Mutating a minibinder against a Bacteroidota acetyltransferase

The target is an acetyltransferase from Bacteroidota: MKEVIIKKLNSENLIAKGLRLSLEVFTKCNKMDYNDEGYRHFNSYIENKEQVSLLSMYGAFINENLVGIIGVKENGQHISLFFVDKKYQGLKIGRKLFAFAQNDTKANHIIVNSSTSAVEVYKKLGFNIIREQVTKNGLTSVLMEYKNNN

The starting binder is: ESFASGFLDYDFSRDFLRAVRSFLRKNATKEEYEAFKRALDELLSGKISREYFTSFAIRLIDRVFKRN

Here is the predicted structure of the unmutated complex.
């Protein structure tokens, strides 16, 4: 079995690698969240220095190749990005990424806006649906939560 | 257990693009950062494809990192 190494992307080199892979995921997205009105204000929104814009990112590596990432915000309480390379599915990389991020952040309550195709994956990770499917701006999502109840 | 590649979070595009902008604002020259902002504006207004923007952004990130 190939060894999977999970680590936080906390150097400029590792952050750059994570951003490069995230750009590939961005290319596969079918729609943007912004409407026409949002385009006019996008730069103003992203220039707002009071908003924390950099995700905490964790990467999964096989033979020094980055094969998956999880990006979280709000001290690990919100999953913003979760991607595993299809070639490496079946190695529990997603589960390992989630467990590592949860352990590193100590988050006990985690939310995600899941795509409909990912709902069963999040259920297997221990998430439950808290808001039924909603379609907004051509995007359909299901609000899900994970609670680490001790 | 498997995860499909692709969109996993409703707000992904916003949070991701902010992260890219933050990295470039910190590490790129003023001219490079302004070029990124123009490319992003063109992407969001539909003037360029996601594929074109992605190729541009990757090359820019690589250039910025290798220089620093």
């Amino acid at each position: 079995m190939k060894e999977v190494i999970i680590k936080k992307l906390n150097s400029e080199n590792l952050i750059a690698k994570g951003l490069r892979l995230s750009l590939e995921v961005f290319t596969k997205c079918n729609k943007m969240d912004y409407n026409d009105e949002g385009y006019r204000h996008f730069n103003s929104y992203i220039e707002n220095k009071e908003q924390v814009s950099l995700l905490s990112m964790y990467g999964a590596f096989i033979n020094e190749n980055l094969v998956g990432i999880i990006g979280v915000k709000e001290n690990g309480q919100h999953i913003s990005l979760f991607f595993v390379d299809k070639k490496y599915q079946g190695l529990k990389i997603g589960r390992k990424l989630f467990a590592f991020a949860q352990n590193d952040t100590k988050a006990n309550h985690i939310i995600v806006n899941s795509s409909t195709s990912a709902v069963e994956v999040y259920k297997k990770l221990g998430f439950n649906i808290i808001r039924e499917q909603v379609t907004k701006n051509g995007l359909t999502s299901v609000l899900m939560e994970y609670k680490n109840n001790n | 257990e498997s995860f499909a590649s692709g969109f996993l979070d409703y707000d992904f595009s916003r949070d991701f693009l902010r992260a890219v902008r933050s990295f470039l604002r910190k590490n790129a020259t003023k001219e490079e950062y302004e070029a990124f902002k123009r490319a992003l504006d063109e992407l969001l207004s539909g003037k360029i494809s996601r594929e074109y923007f992605t190729s541009f952004a990757i090359r820019l990130i690589d250039r910025v990192f290798k220089r620093n």

All structures and outcomes here come from computation, and none has been measured in an experiment.

In the binder, loop residue S5 grazes target F83 and V84, and F12 rests on target L81. R50, in helix 3, lies against target F26, T27 and M32 and hydrogen-bonds to the target backbone. What is the predicted effect of S5L/F12P/R50P on binding? Negative. No reliable complex emerges. Proline may distort helix 3, and it cannot make arginine's hydrogen bonds, but any of the three mutations could be responsible.

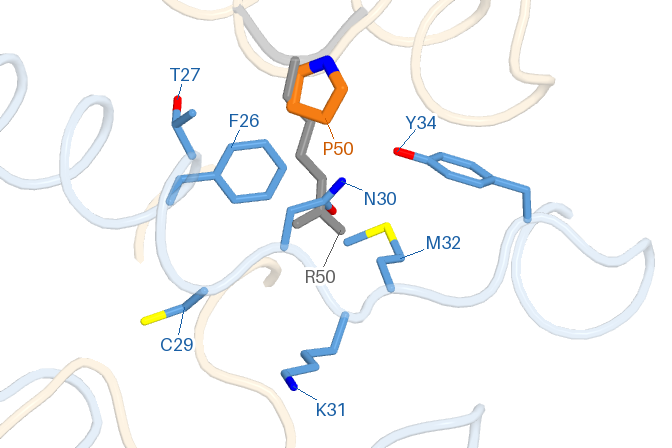
R50P near target F26, T27 and M32, with the old side chain gray, the new one orange and target residues blue. Each close-up shows one of several predicted models, with close polar atoms joined by dashes; the text counts only contacts that most of the models share.

Binder loop residues S2 and G6 only brush the target, while L44 in helix 2 sits against target Y34, Y39 and F42. Is binding lost with S2Y/G6I/L44M? Yes, predicted binding declines, and the mutant has no dependable placement. Larger side chains may crowd the loop, or methionine may fit the aromatic patch less well.

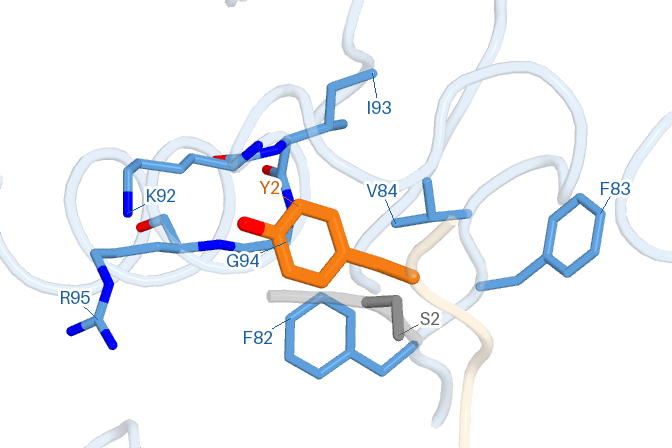
S2Y with target F82, V84 and R95.

Besides S5's light contact, binder L40 meets target F42, and binder D62 forms a salt bridge with target R20. Would S5T/L40N/D62L strengthen the binder's grip? No, the modelled grip is far weaker, with no trustworthy pose. Giving up a hydrophobic contact and a charge pair together is a plausible cause.

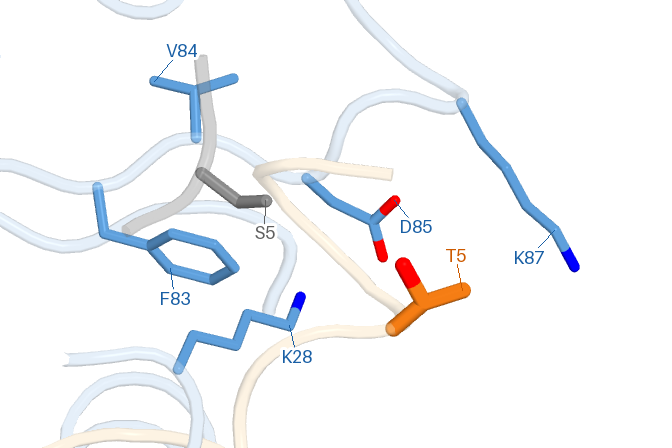
S5T with target F83, V84 and D85.

In the binder's loop, D9 skims target S80 and N113, Y10 lies on target D33 and L139, and F12 meets target L81. Is the binder improved by D9G/Y10D/F12L? It appears not; the prediction hardly changes. Binder D10 makes a backbone hydrogen bond with target N113, L12 keeps the contact with target L81, and L8 reaches target V25. Leucine seems an adequate substitute at position 12 in this combination.

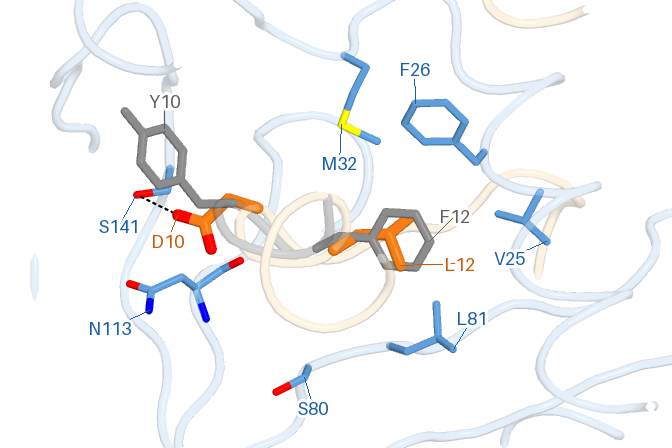
Y10D and F12L with target L81, N113 and S141.

Binder F3 nestles among target F82, V84, G94, V121 and L125. Is the F3L mutant worth pursuing? Not for predicted binding, which is about the same. L3 only grazes target Q89, while binder K26 and N27 pick up target E12 and a few other contacts drop away. Despite its many neighbours, the F3 ring appears dispensable.

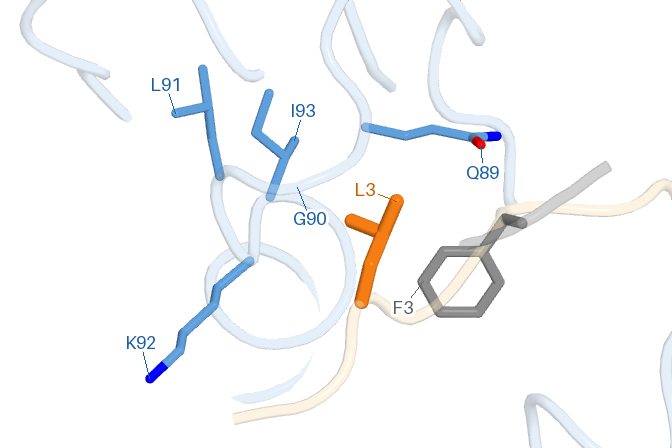
F3L with target Q89, G90 and L91.

Binder F16, in helix 1, presses against target L19, S22, L23 and F26. Binder L40 meets target F42, and F65 covers target E12, N13 and A16. How does F16Y/L40F/F65S affect predicted binding? Negatively, and the pose becomes uncertain. A hydroxyl at position 16 may suit that largely nonpolar surface poorly, though its effect cannot be separated from the other mutations.

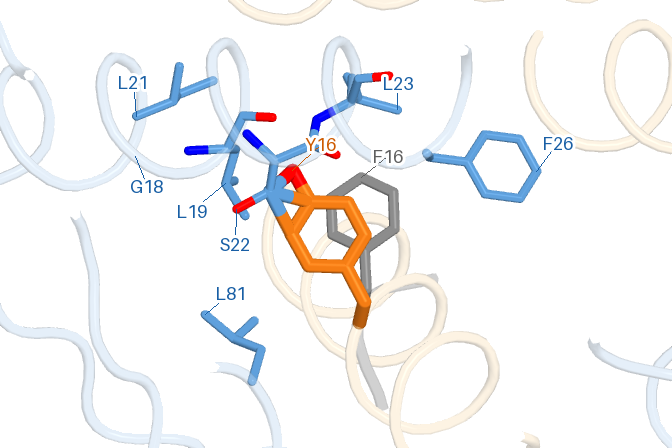
F16Y with target L19, S22, L23 and F26.

The parent sequence is still the starting one, where loop residue D11 has no lasting target contact. Is binding lost with D11Y? No, a large gain is predicted, and this mutant becomes the parent sequence. Y11 lies against target N113, and the binder shifts so that its F12 reaches target F83 and its V20 meets target L19 and L23. Binder R14 also moves away from the like charge of target K73. The ring probably gives the loop an anchor, with benefits spreading into helix 1.

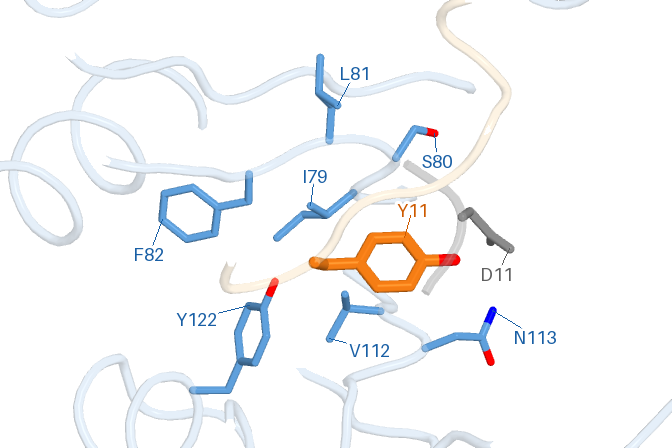
D11Y with target L81, F82 and N113.

Binder E51, in helix 3, leans on target T27. Would E51S tighten the binder's hold? No, the predicted hold is much weaker, and no convincing complex forms. Serine is shorter and less favorable in a helix, but this modest contact does not explain so large a drop.

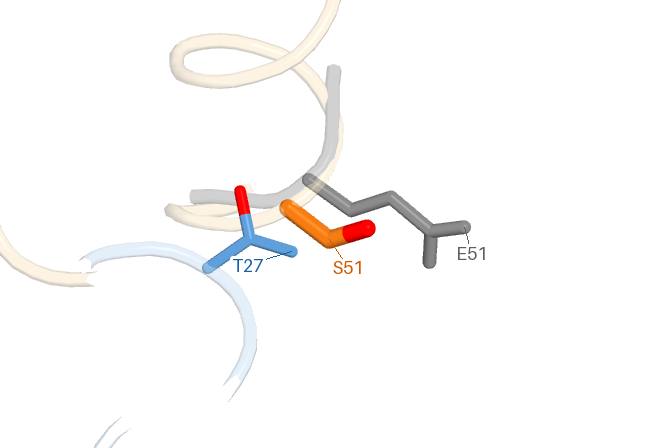
E51S with target T27.

In the parent sequence, Y10 now touches target F82, R50 contacts target F26 and C29, and E51 meets target T27. Is the binder improved by Y10S/R50P/E51S? It appears not; computed binding worsens sharply. The binder shifts, S10 and P50 make only glancing contacts, and Y11 leaves target N113. A new hydrogen bond from binder S51 to target N30 apparently cannot compensate. Since E51S is damaging alone, the cost of the other two mutations is unclear.

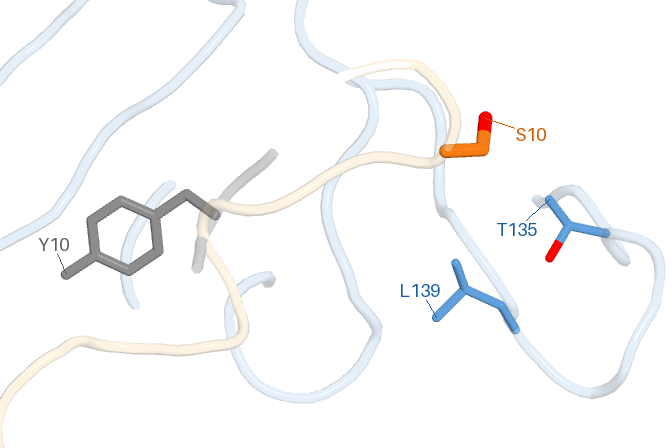
Y10S with target T135 and L139.

Binder D9 sits near another negative charge, target D33. Is D9Y worth pursuing for binding? No, it is predicted to bind far worse. Y9 scarcely reaches target Y122, and in the shifted pose binder F12 loses target V25 and F83, while binder L17 loses target F42. Glycine is tolerated here in an earlier combination, so the added bulk is a likelier problem than the missing charge.

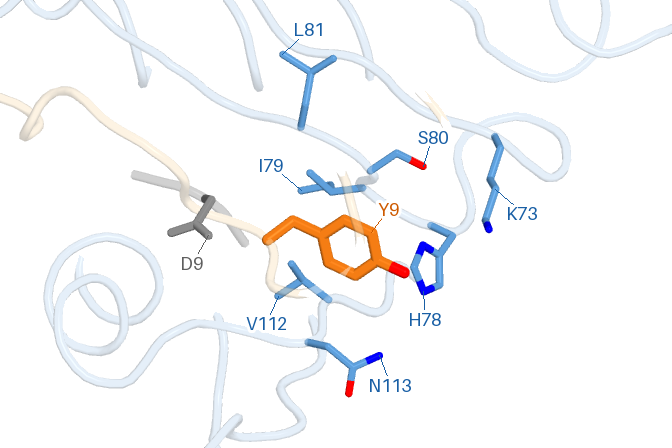
D9Y with target S80, L81 and N113.

Binder Y11 rests on target N113. What is the expected effect of Y11S on binding? Negative, and strongly so. The binder can no longer be placed reliably. Both serine and aspartate fall well short of tyrosine, which suggests that the large ring matters more than simply removing a charge.

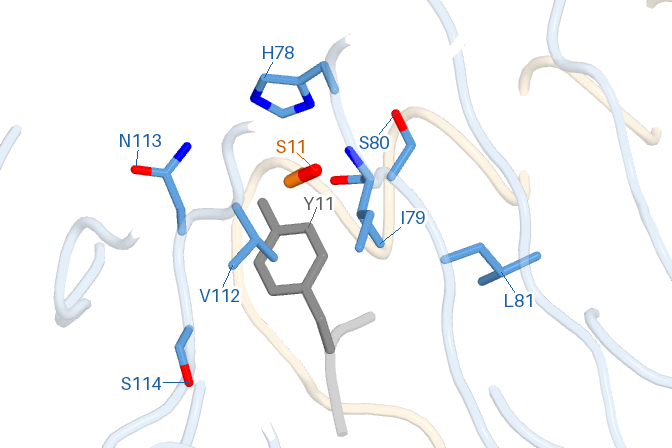
Y11S with target V112, N113 and S114.

Binder D62, in helix 3, lies against target R20 and pairs with its charge. Is binding lost with D62Y? Yes, modelled binding falls steeply, leaving no well-defined pose. This single mutation points to the salt bridge as important, in keeping with the earlier mutant containing D62L.

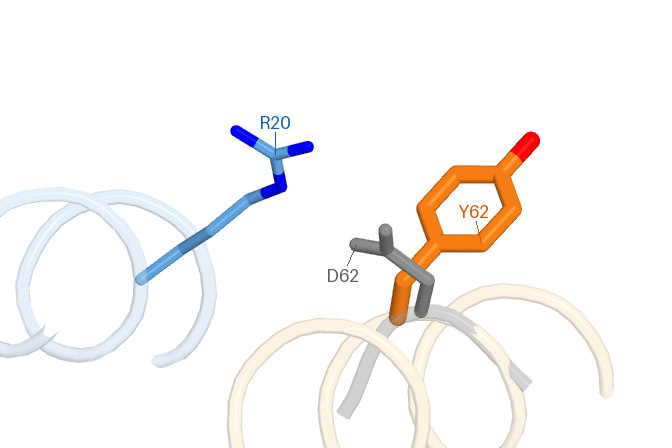
D62Y with target R20.

Binder D15, in helix 1, forms a salt bridge with target K73 and a hydrogen bond with target S80. Would D15F strengthen the grip? No, it is expected to weaken it greatly. F15 fits against target L55, K73 and S80 but makes neither polar interaction, and binder I61 loses target L19. Nonpolar contact seems a poor substitute for the carboxylate here.

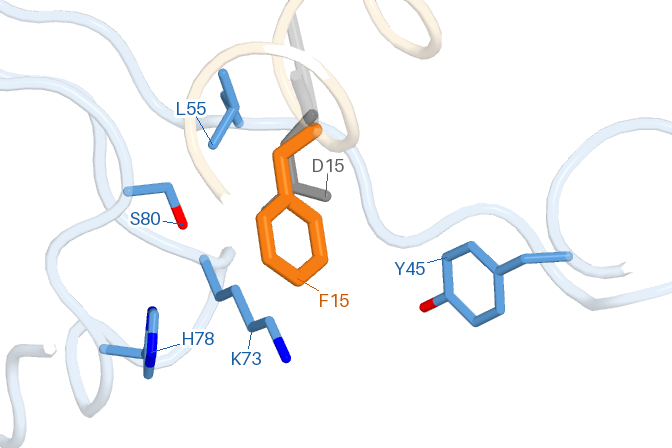
D15F with target L55, K73 and S80.

Binder S13, just before helix 1, has no consistent partner on the target. Does S13Y improve the binder? Apparently not; predicted binding is much worse. Y13 reaches target F26, Y34 and F42, but the binder moves, taking its F12 off target V25 and F26 and its V20 off target L23. The new ring probably displaces contacts worth more than those it adds.

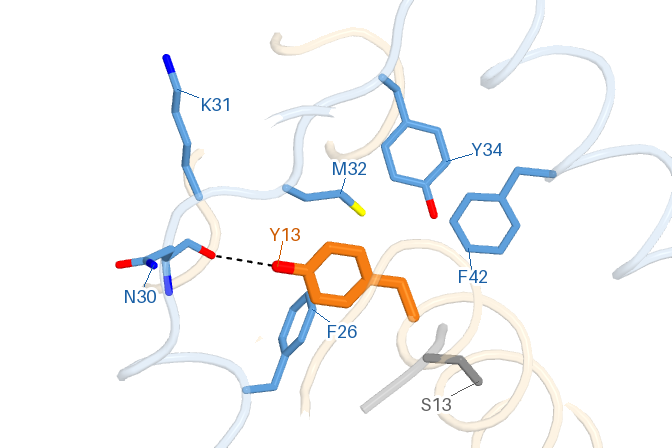
S13Y with target F26, Y34 and F42.

Binder R18 lies on target Y45 and I46, close to the positive charge of target K73. Binder K26 pairs with target E12, and binder L43 touches target F26. Is R18L/K26R/L43F worth pursuing? Yes, it is predicted to bind better, and it becomes the parent sequence. L18 keeps target I46 without the charge repulsion, R26 preserves the salt bridge, and F43 meets target F26. Binder S13 also settles against target S80. Charge relief and aromatic packing may both help, but no mutation is tested alone.

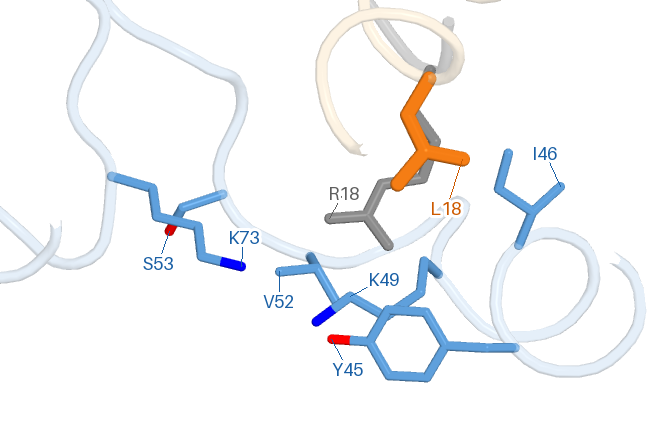
R18L with target Y45, I46 and K73.

Binder R25, in helix 1, forms a salt bridge with target E50. What is the computed effect of R25N on binding? Neutral, so R25 stays. N25 finds no stable partner, which suggests that this bridge contributes little, perhaps because water competes for both charges.

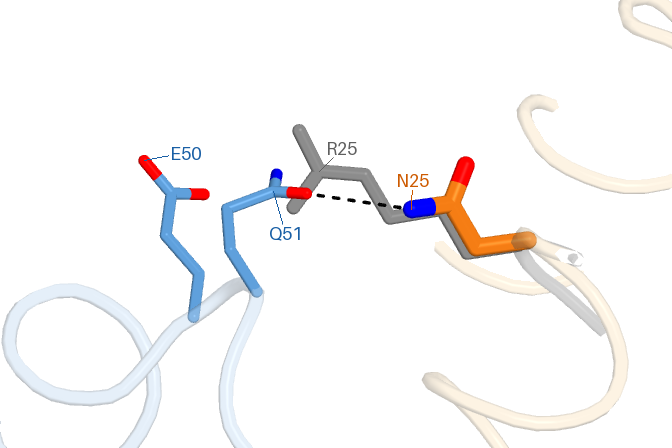
R25N with target E50 and Q51.

Binder S2 and S5 now make no persistent contacts, while R14 lies along target Y34, Y39 and F42. Is binding lost with S2W/S5G/R14V? Yes, it is predicted to decline. W2 finds no partner, G5 makes a backbone hydrogen bond with target F82, and V14 touches target F42 and Y45. The pose shifts, separating binder S13 from target S80 and binder F7 from target V84. Either the rearranged loop or valine's shorter reach could account for the loss.

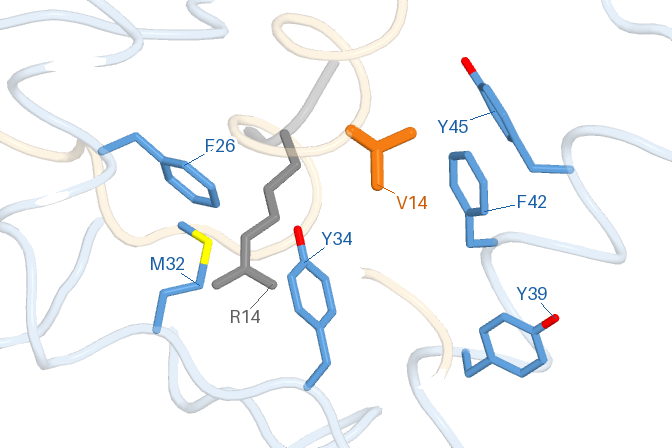
R14V with target Y34, Y39, F42 and Y45.

In the parent sequence, F3 only brushes target K86. Would F3Y strengthen the grip? No, predicted binding stays roughly where it is, and the mutation is not kept. Y3 takes over target F83 from binder F7, which moves to target G94 and V121. This looks like an even trade of contacts.

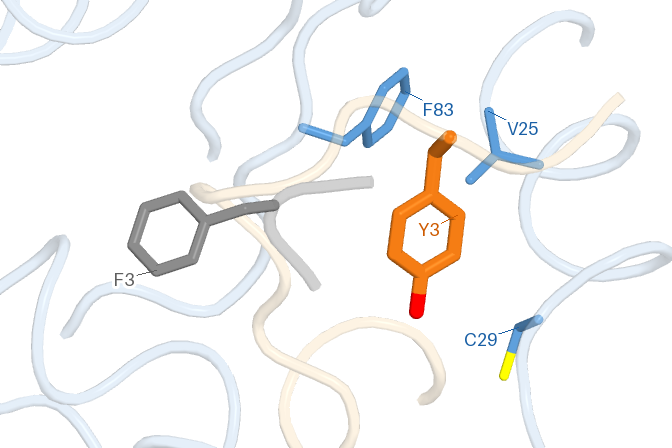
F3Y with target V25, C29 and F83.

The best design overall carries D11Y/R18L/K26R/L43F and is predicted to bind far better than the start, with a confidently modelled interface: ESFASGFLDYYFSRDFLLAVRSFLRRNATKEEYEAFKRALDEFLSGKISREYFTSFAIRLIDRVFKRN

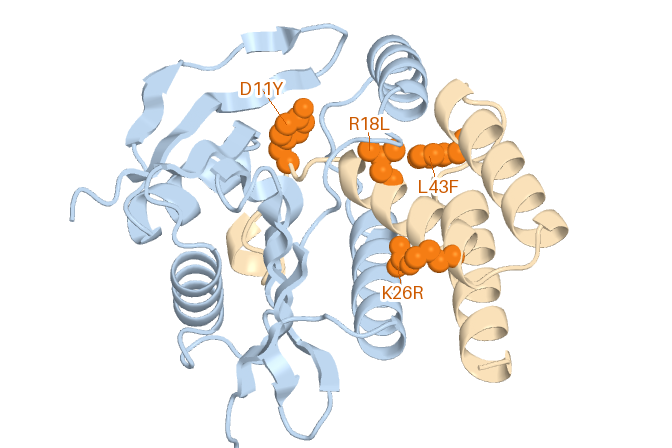
The final complex, with the target pale blue, the binder pale orange and the side chains that differ from the start as orange spheres.

The predictions favor a binder that covers target L19, L23 and F26 with hydrophobic side chains, here supplied by F12, F16, V20, F23, F43, A57, I58 and I61, with binder R14 and L44 against target Y39 and F42. Most of these roles are inferred from modelled contacts. Single mutations give firmer support for tyrosine at binder position 11 against target N113, aspartates at 15 and 62 facing target K73 and R20, and glutamate at 51, although the reason for the last is unclear. Binder L18, R26 and F43 are favored as a set, and both improvements coincide with taking a positive charge away from target K73.

The predictions disfavor replacing those acidic residues or adding a bulky ring at binder position 9 or 13, where it shifts the pose at the expense of existing packing. Proline at 50 is also suspect, though it is never tested alone. Binder positions 3 and 25 tolerate the substitutions tried and appear to carry little of the predicted binding.